Interviewer: The target is a PilZ domain-containing protein from Bacillaceae: MRYNRNESFRYQLTDFIDATFTVKVDEATLSRKGHAFINNISPNGLRFRTEYDLPADDTRLLLQLQFHLNRREIVMPGHISWKEKIGNQYEYGFEGTGNKEAKQQIIRGLKELSRIENKETP

The starting minibinder is: QPMSLREAYRLFKRRARRWRRKVREAIASGAPPGVLAAAVAELERAKRIIRILEGLTSFFNTDLSGVQ

The two are predicted to dock like this:
């Protein structure tokens, strides 16, 4: 897989990636962490599932997701762009707001993950 | 430093009261339209944040009833 900076580029995961998130509203970081599973990721955003019902209609709700791509720790700040209820869980579209350096860390992590998956494919 | 949902709710409720007062003062004093519009925008921003915090009560398992 080759990275493409176009928004249409998405890395589809074979397994979910475990993530935690914190919530920030305006300048206030709130004290609770949530748990989520990432099933689709690109340098510009991701899809995640969680049991938590979060408001999805205002970009002033910011989330900061923390997860690993291979062994690389990623912190992706951003906001929810859409929400879908799936059974007892919710799936969210998440649009990242990180700077160029943060996106480069994601790109590096995705390249590392792609190399591992290619080596493990018969 | 992280704050609780209740602390954040108090903060933005207080901010909304402050900007509501500034809007009233701008109207009473005949402030320029740009000054009034800026104060209204800040009030609406605080009100939007309050609605977001109200939408987080289930995630935080927190009751906001009775918070001023």
């Amino acid at each position: 897989m080759r990275y493409n900076r176009n928004e249409s580029f998405r890395y589809q995961l074979t397994d979910f990636i475990d993530a935690t998130f914190t919530v920030k509203v305006d300048e206030a970081t709130l004290s609770r962490k949530g748990h989520a599973f990432i099933n689709n990721i690109s340098p510009n955003g991701l899809r995640f599932r969680t049991e938590y019902d979060l408001p999805a209609d205002d970009t002033r709700l910011l989330l900061q997701l923390q997860f690993h791509l291979n062994r690389r720790e990623i912190v992706m700040p951003g906001h929810i762009s859409w929400k879908e209820k799936i059974g007892n869980q919710y799936e969210y579209g998440f649009e990242g707001t990180g700077n160029k350096e943060a996106k480069q860390q994601i790109i590096r992590g995705l390249k590392e993950l792609s190399r591992i998956e290619n080596k493990e494919t018969p | 430093q992280p704050m609780s949902l209740r602390e954040a709710y108090r903060l933005f409720k207080r901010r909304a009261r402050r900007w509501r007062r500034k809007v009233r003062e701008a109207i009473a004093s005949g402030a320029p339209p740009g000054v009034l519009a800026a104060a209204v925008a800040e009030l609406e921003r605080a009100k939007r944040i309050i609605r977001i915090l109200e939408g987080l009560t289930s995630f935080f398992n927190t009751d906001l009833s009775g918070v001023q």

Designer: All structures and outcomes here come from computed predictions of the interface, not from measurements.

Interviewer: Suppose I49A is introduced into the binder's second helix. What happens to binding?

Designer: It is predicted to weaken greatly. Ile49 rests against the target's Val25 and Asp26, and with alanine there the binder cannot be placed reliably. The starting design remains the current lead.

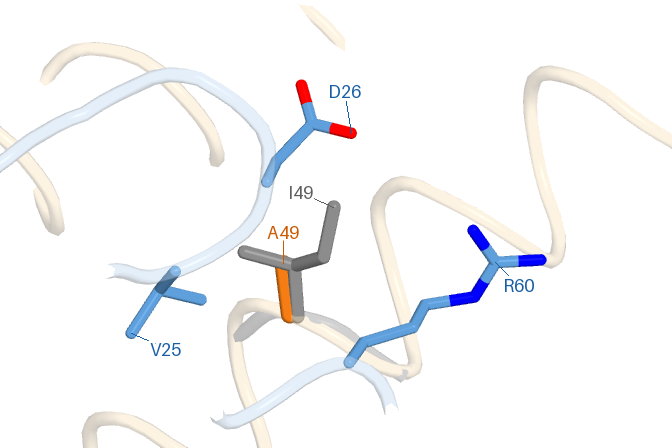
I49A laid onto the earlier pose, with the old side chain gray, the new one orange, and target Val25, Asp26 and Arg60 blue. Throughout, dashed lines are the polar contacts of just the one model drawn; some don't hold up in repeat predictions, and the text doesn't count them.

Interviewer: Does F59K, in the same helix, bind more tightly than the current lead?

Designer: No, less tightly in the prediction, so it is dropped. Phe59 nestles among target Phe21, Val23, Arg32, Gly34, Tyr52 and Leu54, with a backbone hydrogen bond to Arg32. Lysine makes no lasting contact, and the pose shifts. A charge probably suits this largely hydrophobic pocket poorly.

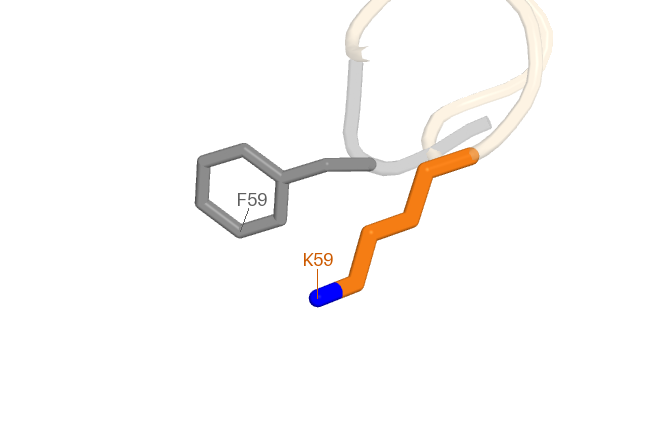
F59K, with the old binder laid onto the new pose.

Interviewer: Evaluate the effect of the neighboring change, F60Q, on affinity.

Designer: Predicted affinity falls sharply, and the current lead stands. Phe60 lies against target Leu30 and Arg32, while glutamine yields no trustworthy pose. A polar amide may be a poor partner for leucine and the hydrocarbon stretch of arginine.

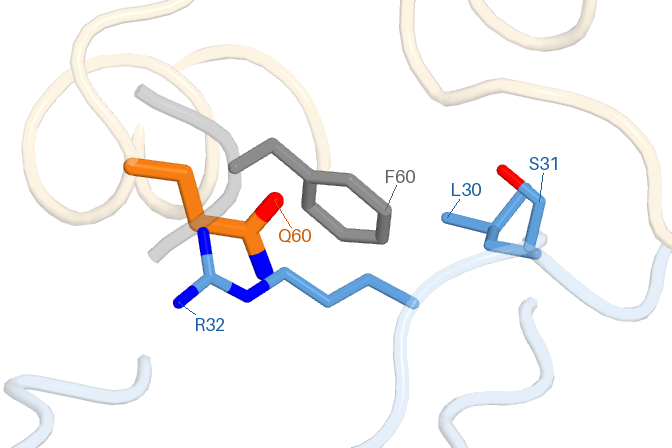
F60Q laid onto the earlier pose, with target Leu30, Ser31 and Arg32.

Interviewer: Suppose the second helix takes V40T. What happens?

Designer: Binding is predicted to improve, making this the current lead. Neither valine nor the similarly sized, more polar threonine steadily touches the target. Elsewhere, binder Leu56 reaches target Val23, and binder Arg45 and Arg48 no longer sit close to target Arg60. Less repulsion might help, but the contacts don't show how threonine brings that about.

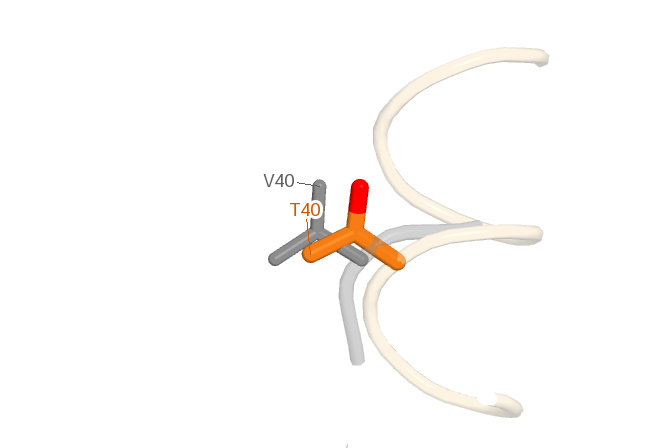
Close-up of V40T.

Interviewer: Does R24E, in the first helix, tighten binding?

Designer: No, modelled binding is about the same, so Arg24 stays. Neither side chain engages the target, which may be why reversing the charge matters so little.

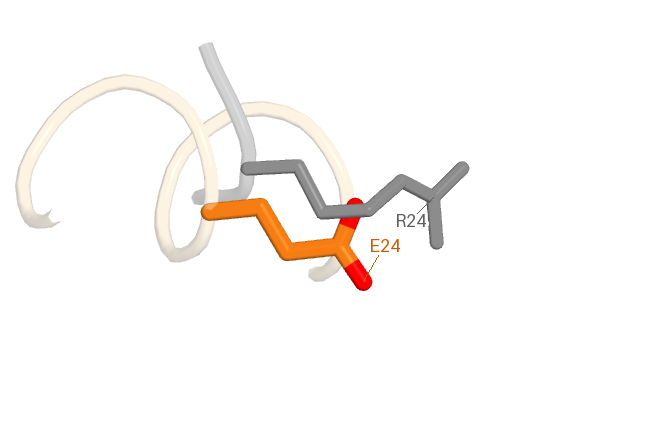
Close-up of R24E.

Interviewer: How does F60M, in the second helix, affect affinity?

Designer: Computed affinity increases, and F60M joins V40T in the current lead. Methionine keeps the contacts with target Leu30 and Arg32. Nonpolar and flexible, it may settle there better than the ring. Binder Arg15 also gains a salt bridge to target Glu27, though binder Arg45 and Arg48 are again near target Arg60.

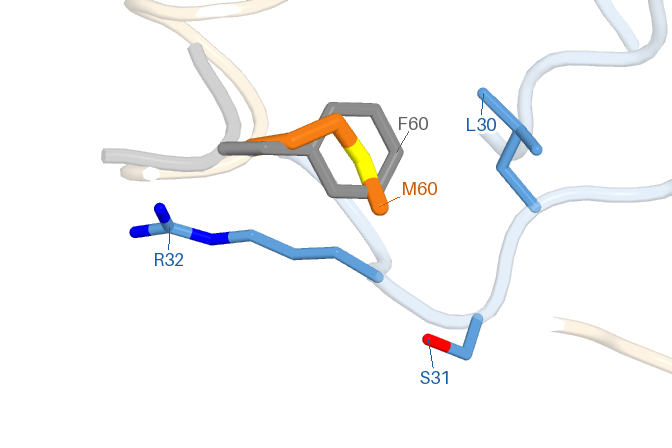
F60M beside target Leu30, Ser31 and Arg32.

Interviewer: Suppose I49A is introduced into this version. What happens?

Designer: Binding is again expected to weaken greatly, so Ile49 stays. Where isoleucine meets target Val25 and Asp26, alanine only grazes Val25. Binder Met3 also loses its contact with target Ala28, and binder Arg15 its salt bridge to target Asp26.

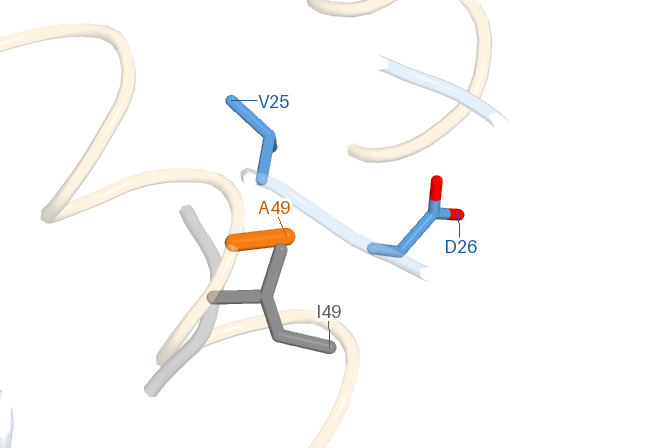
I49A with target Val25 and Asp26.

Interviewer: Does Q1H, in the binder's opening loop, give tighter binding?

Designer: No, it is predicted to bind about as tightly and is not kept. Glutamine and histidine both merely brush target Thr29, so little seems to be at stake.

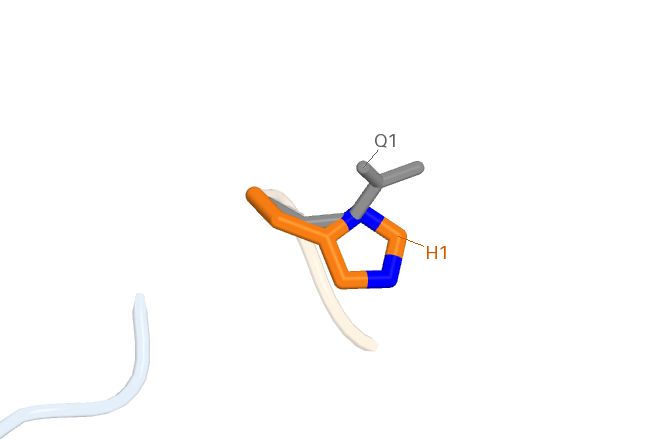
Close-up of Q1H.

Interviewer: Evaluate L56Y, in the second helix.

Designer: Predicted affinity drops steeply, and the change is discarded. Leu56 fits against target Pro55 and Leu61, whereas tyrosine gives no dependable pose. Its large ring and hydroxyl may not fit that nonpolar site.

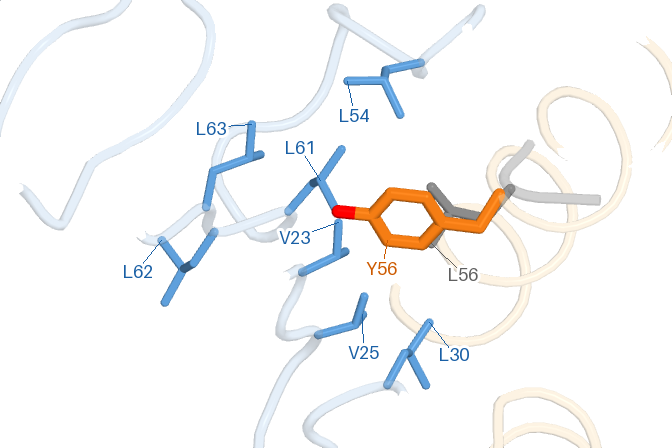
L56Y laid onto the earlier pose, with target residues including Val23, Val25, Leu54 and Leu61.

Interviewer: Suppose the same helix takes R48K. What follows?

Designer: Little change in predicted binding, so Arg48 stays. Arginine forms a salt bridge with target Asp58 and leans on target Arg60 despite their shared charge. Lysine loses both interactions while remaining near Arg60, suggesting the bridge is dispensable.

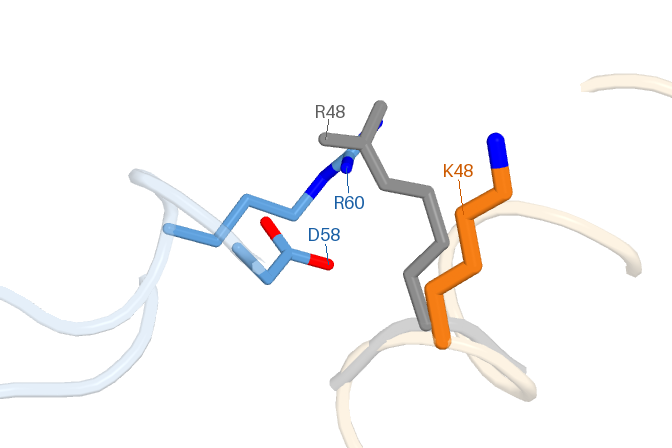
R48K with target Asp58 and Arg60.

Interviewer: Does the R48D variant bind more tightly than the current lead?

Designer: No, about as tightly in the prediction, and it is not adopted. Aspartate reverses the arrangement, touching and salt-bridging target Arg60 while sitting near the negative target Asp58. Attraction and repulsion may roughly cancel.

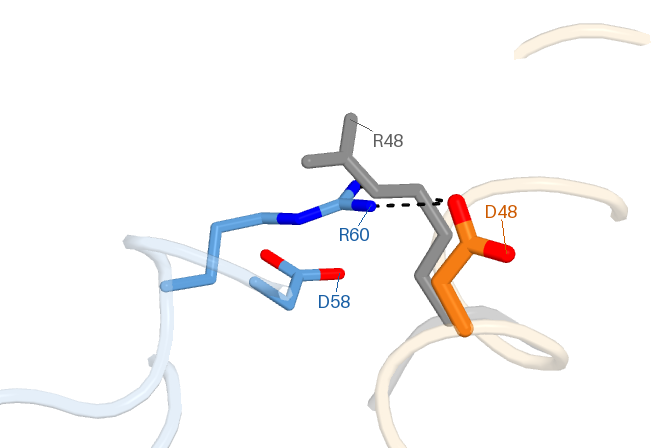
R48D with target Asp58 and Arg60.

Interviewer: What does L56M, in the second helix, do to affinity?

Designer: Computed affinity decreases greatly, so Leu56 stays. Methionine keeps target Pro55 and Leu61 and adds Val23 and Leu54, but binder Ile49 comes away from target Val25. The longer side chain may disturb the surrounding fit.

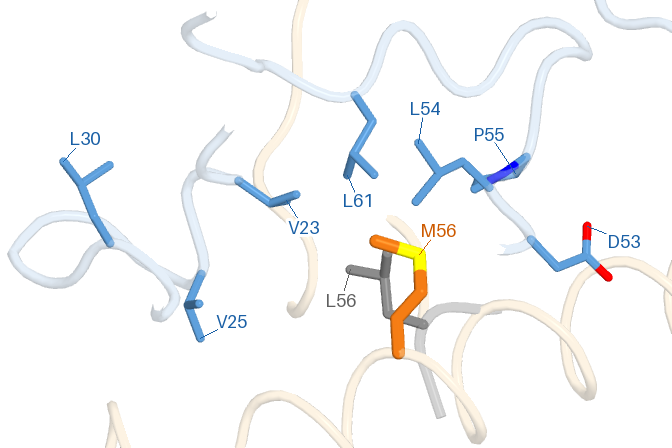
L56M among target residues including Val23, Leu54, Pro55 and Leu61.

Interviewer: Suppose the change is L56I instead. What happens?

Designer: Binding is predicted to be much weaker, and the current lead stands. Isoleucine touches target Pro55 and Leu61 just as leucine does, so the contacts don't explain the loss. Together with tyrosine and methionine, it suggests that leucine's exact shape matters.

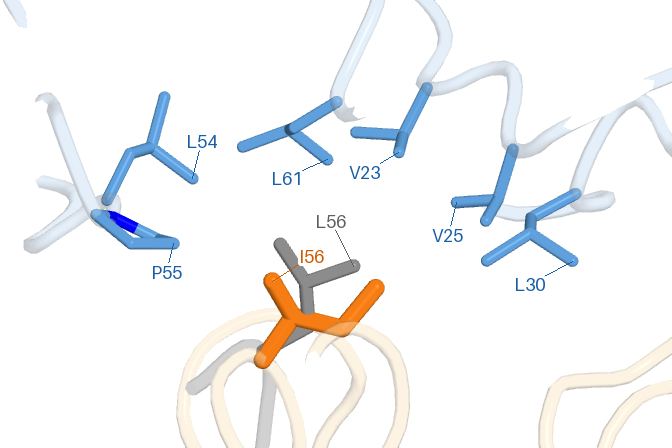
L56I among target residues including Val23, Val25, Pro55 and Leu61.

Interviewer: Does K22R, in the first helix, make binding tighter?

Designer: No, modelled binding hardly moves, so Lys22 stays. The positive charge is preserved, and neither residue has a consistent partner on the target.

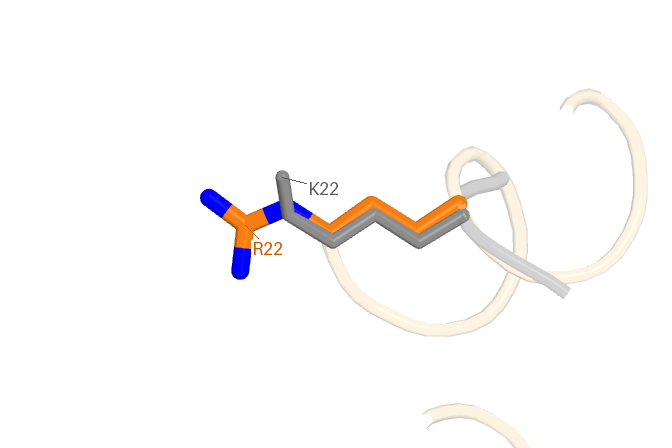
Close-up of K22R.

Interviewer: Evaluate F12L, also in the first helix.

Designer: Predicted affinity falls a long way, so Phe12 is retained. Its ring lies against target Asp26, whereas leucine meets target Thr59 in a different pose. The broad aromatic face may help set the binder's orientation.

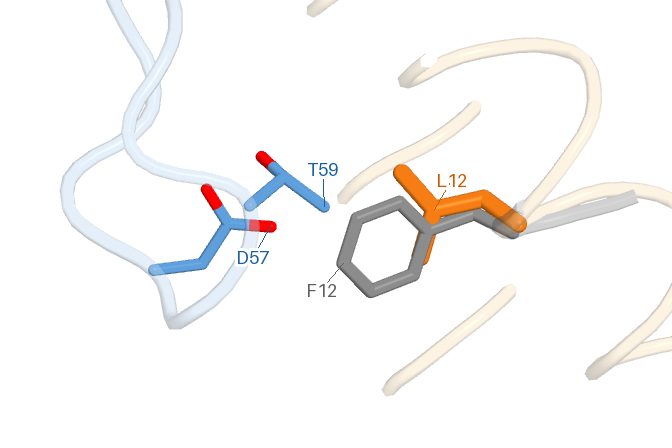
F12L, with the old binder laid onto the new pose beside target Asp57 and Thr59.

Interviewer: Suppose I49S goes into the second helix. What happens to binding?

Designer: It is predicted to improve, and I49S enters the current lead. Serine only skims target Val25 and Asp26, where isoleucine sits against both. Meanwhile, binder Phe12 gains target Glu27 and Ala28, and binder Leu53 gains target Leu30, although binder Arg15 loses its bridge to Asp26. Small size alone cannot explain this, since alanine fares far worse in the same background. Perhaps the hydroxyl suits the polar surroundings of Asp26, but no hydrogen bond appears to confirm it.

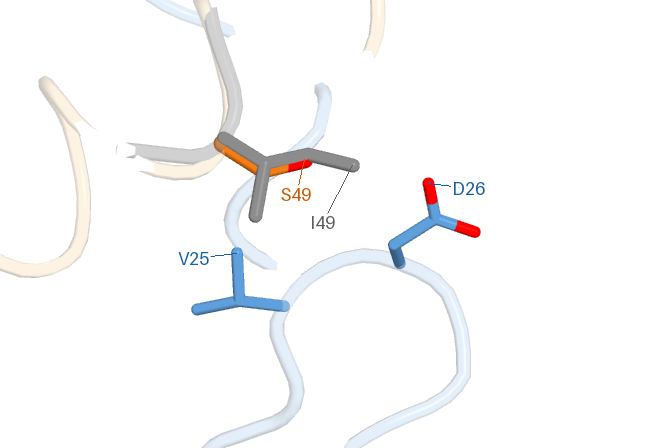
I49S with target Val25 and Asp26.

Interviewer: Does I50V, next along that helix, bind more tightly than the current lead?

Designer: No, it is expected to bind about equally, so Ile50 stays. Neither residue holds a contact with the target. Binder Met3 gains a backbone hydrogen bond to target Ser31 and loses touch with target Ala28, with no evident net effect.

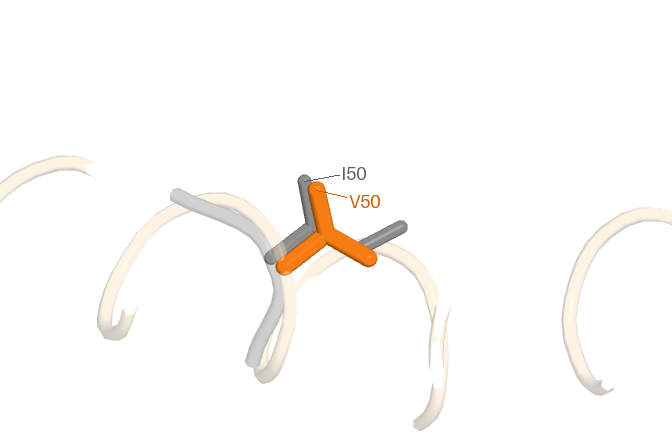
Close-up of I50V.

Interviewer: Which design comes out best across the trials?

Designer: The one carrying V40T, I49S and F60M. It has a confidently modelled interface and is predicted to bind far better than the start. Its sequence is: QPMSLREAYRLFKRRARRWRRKVREAIASGAPPGVLAAATAELERAKRSIRILEGLTSFMNTDLSGVQ

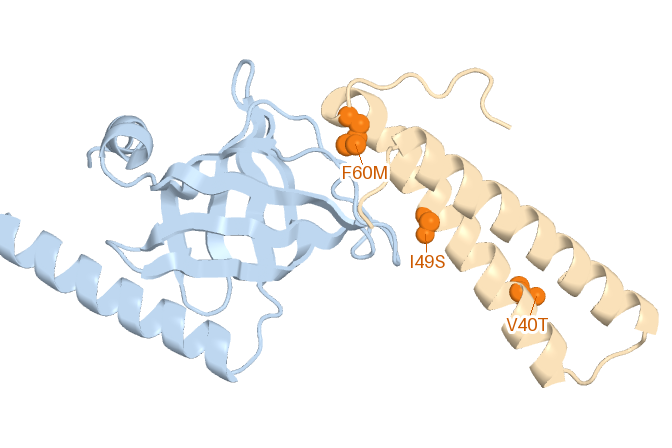
The final complex, with the target pale blue, the binder pale orange, and the V40T, I49S and F60M side chains as orange spheres.

Interviewer: What does this target want from a binder?

Designer: The predictions favor a hydrophobic face on the binder's second helix. Phe59 fills the pocket around target Phe21, Val23 and Tyr52, Leu56 meets target Pro55 and Leu61, and Met60 covers target Leu30 and Arg32. On the first helix, aromatic Phe12 lies along the target loop from Asp26 to Ala28. Binder Ile52 and Leu53 both contact target Val25, and binder Met3 makes backbone hydrogen bonds with target Thr29 and Ser31, though no trial tests those binder positions.

Serine is favored at binder position 49 and threonine at 40, for less certain reasons. Position 48 accepts either charge, and the changes at 1, 22, 24 and 50 matter little. The predictions argue against lysine at 59, glutamine at 60, alanine at 49, leucine at 12, and replacing Leu56 even with a close relative.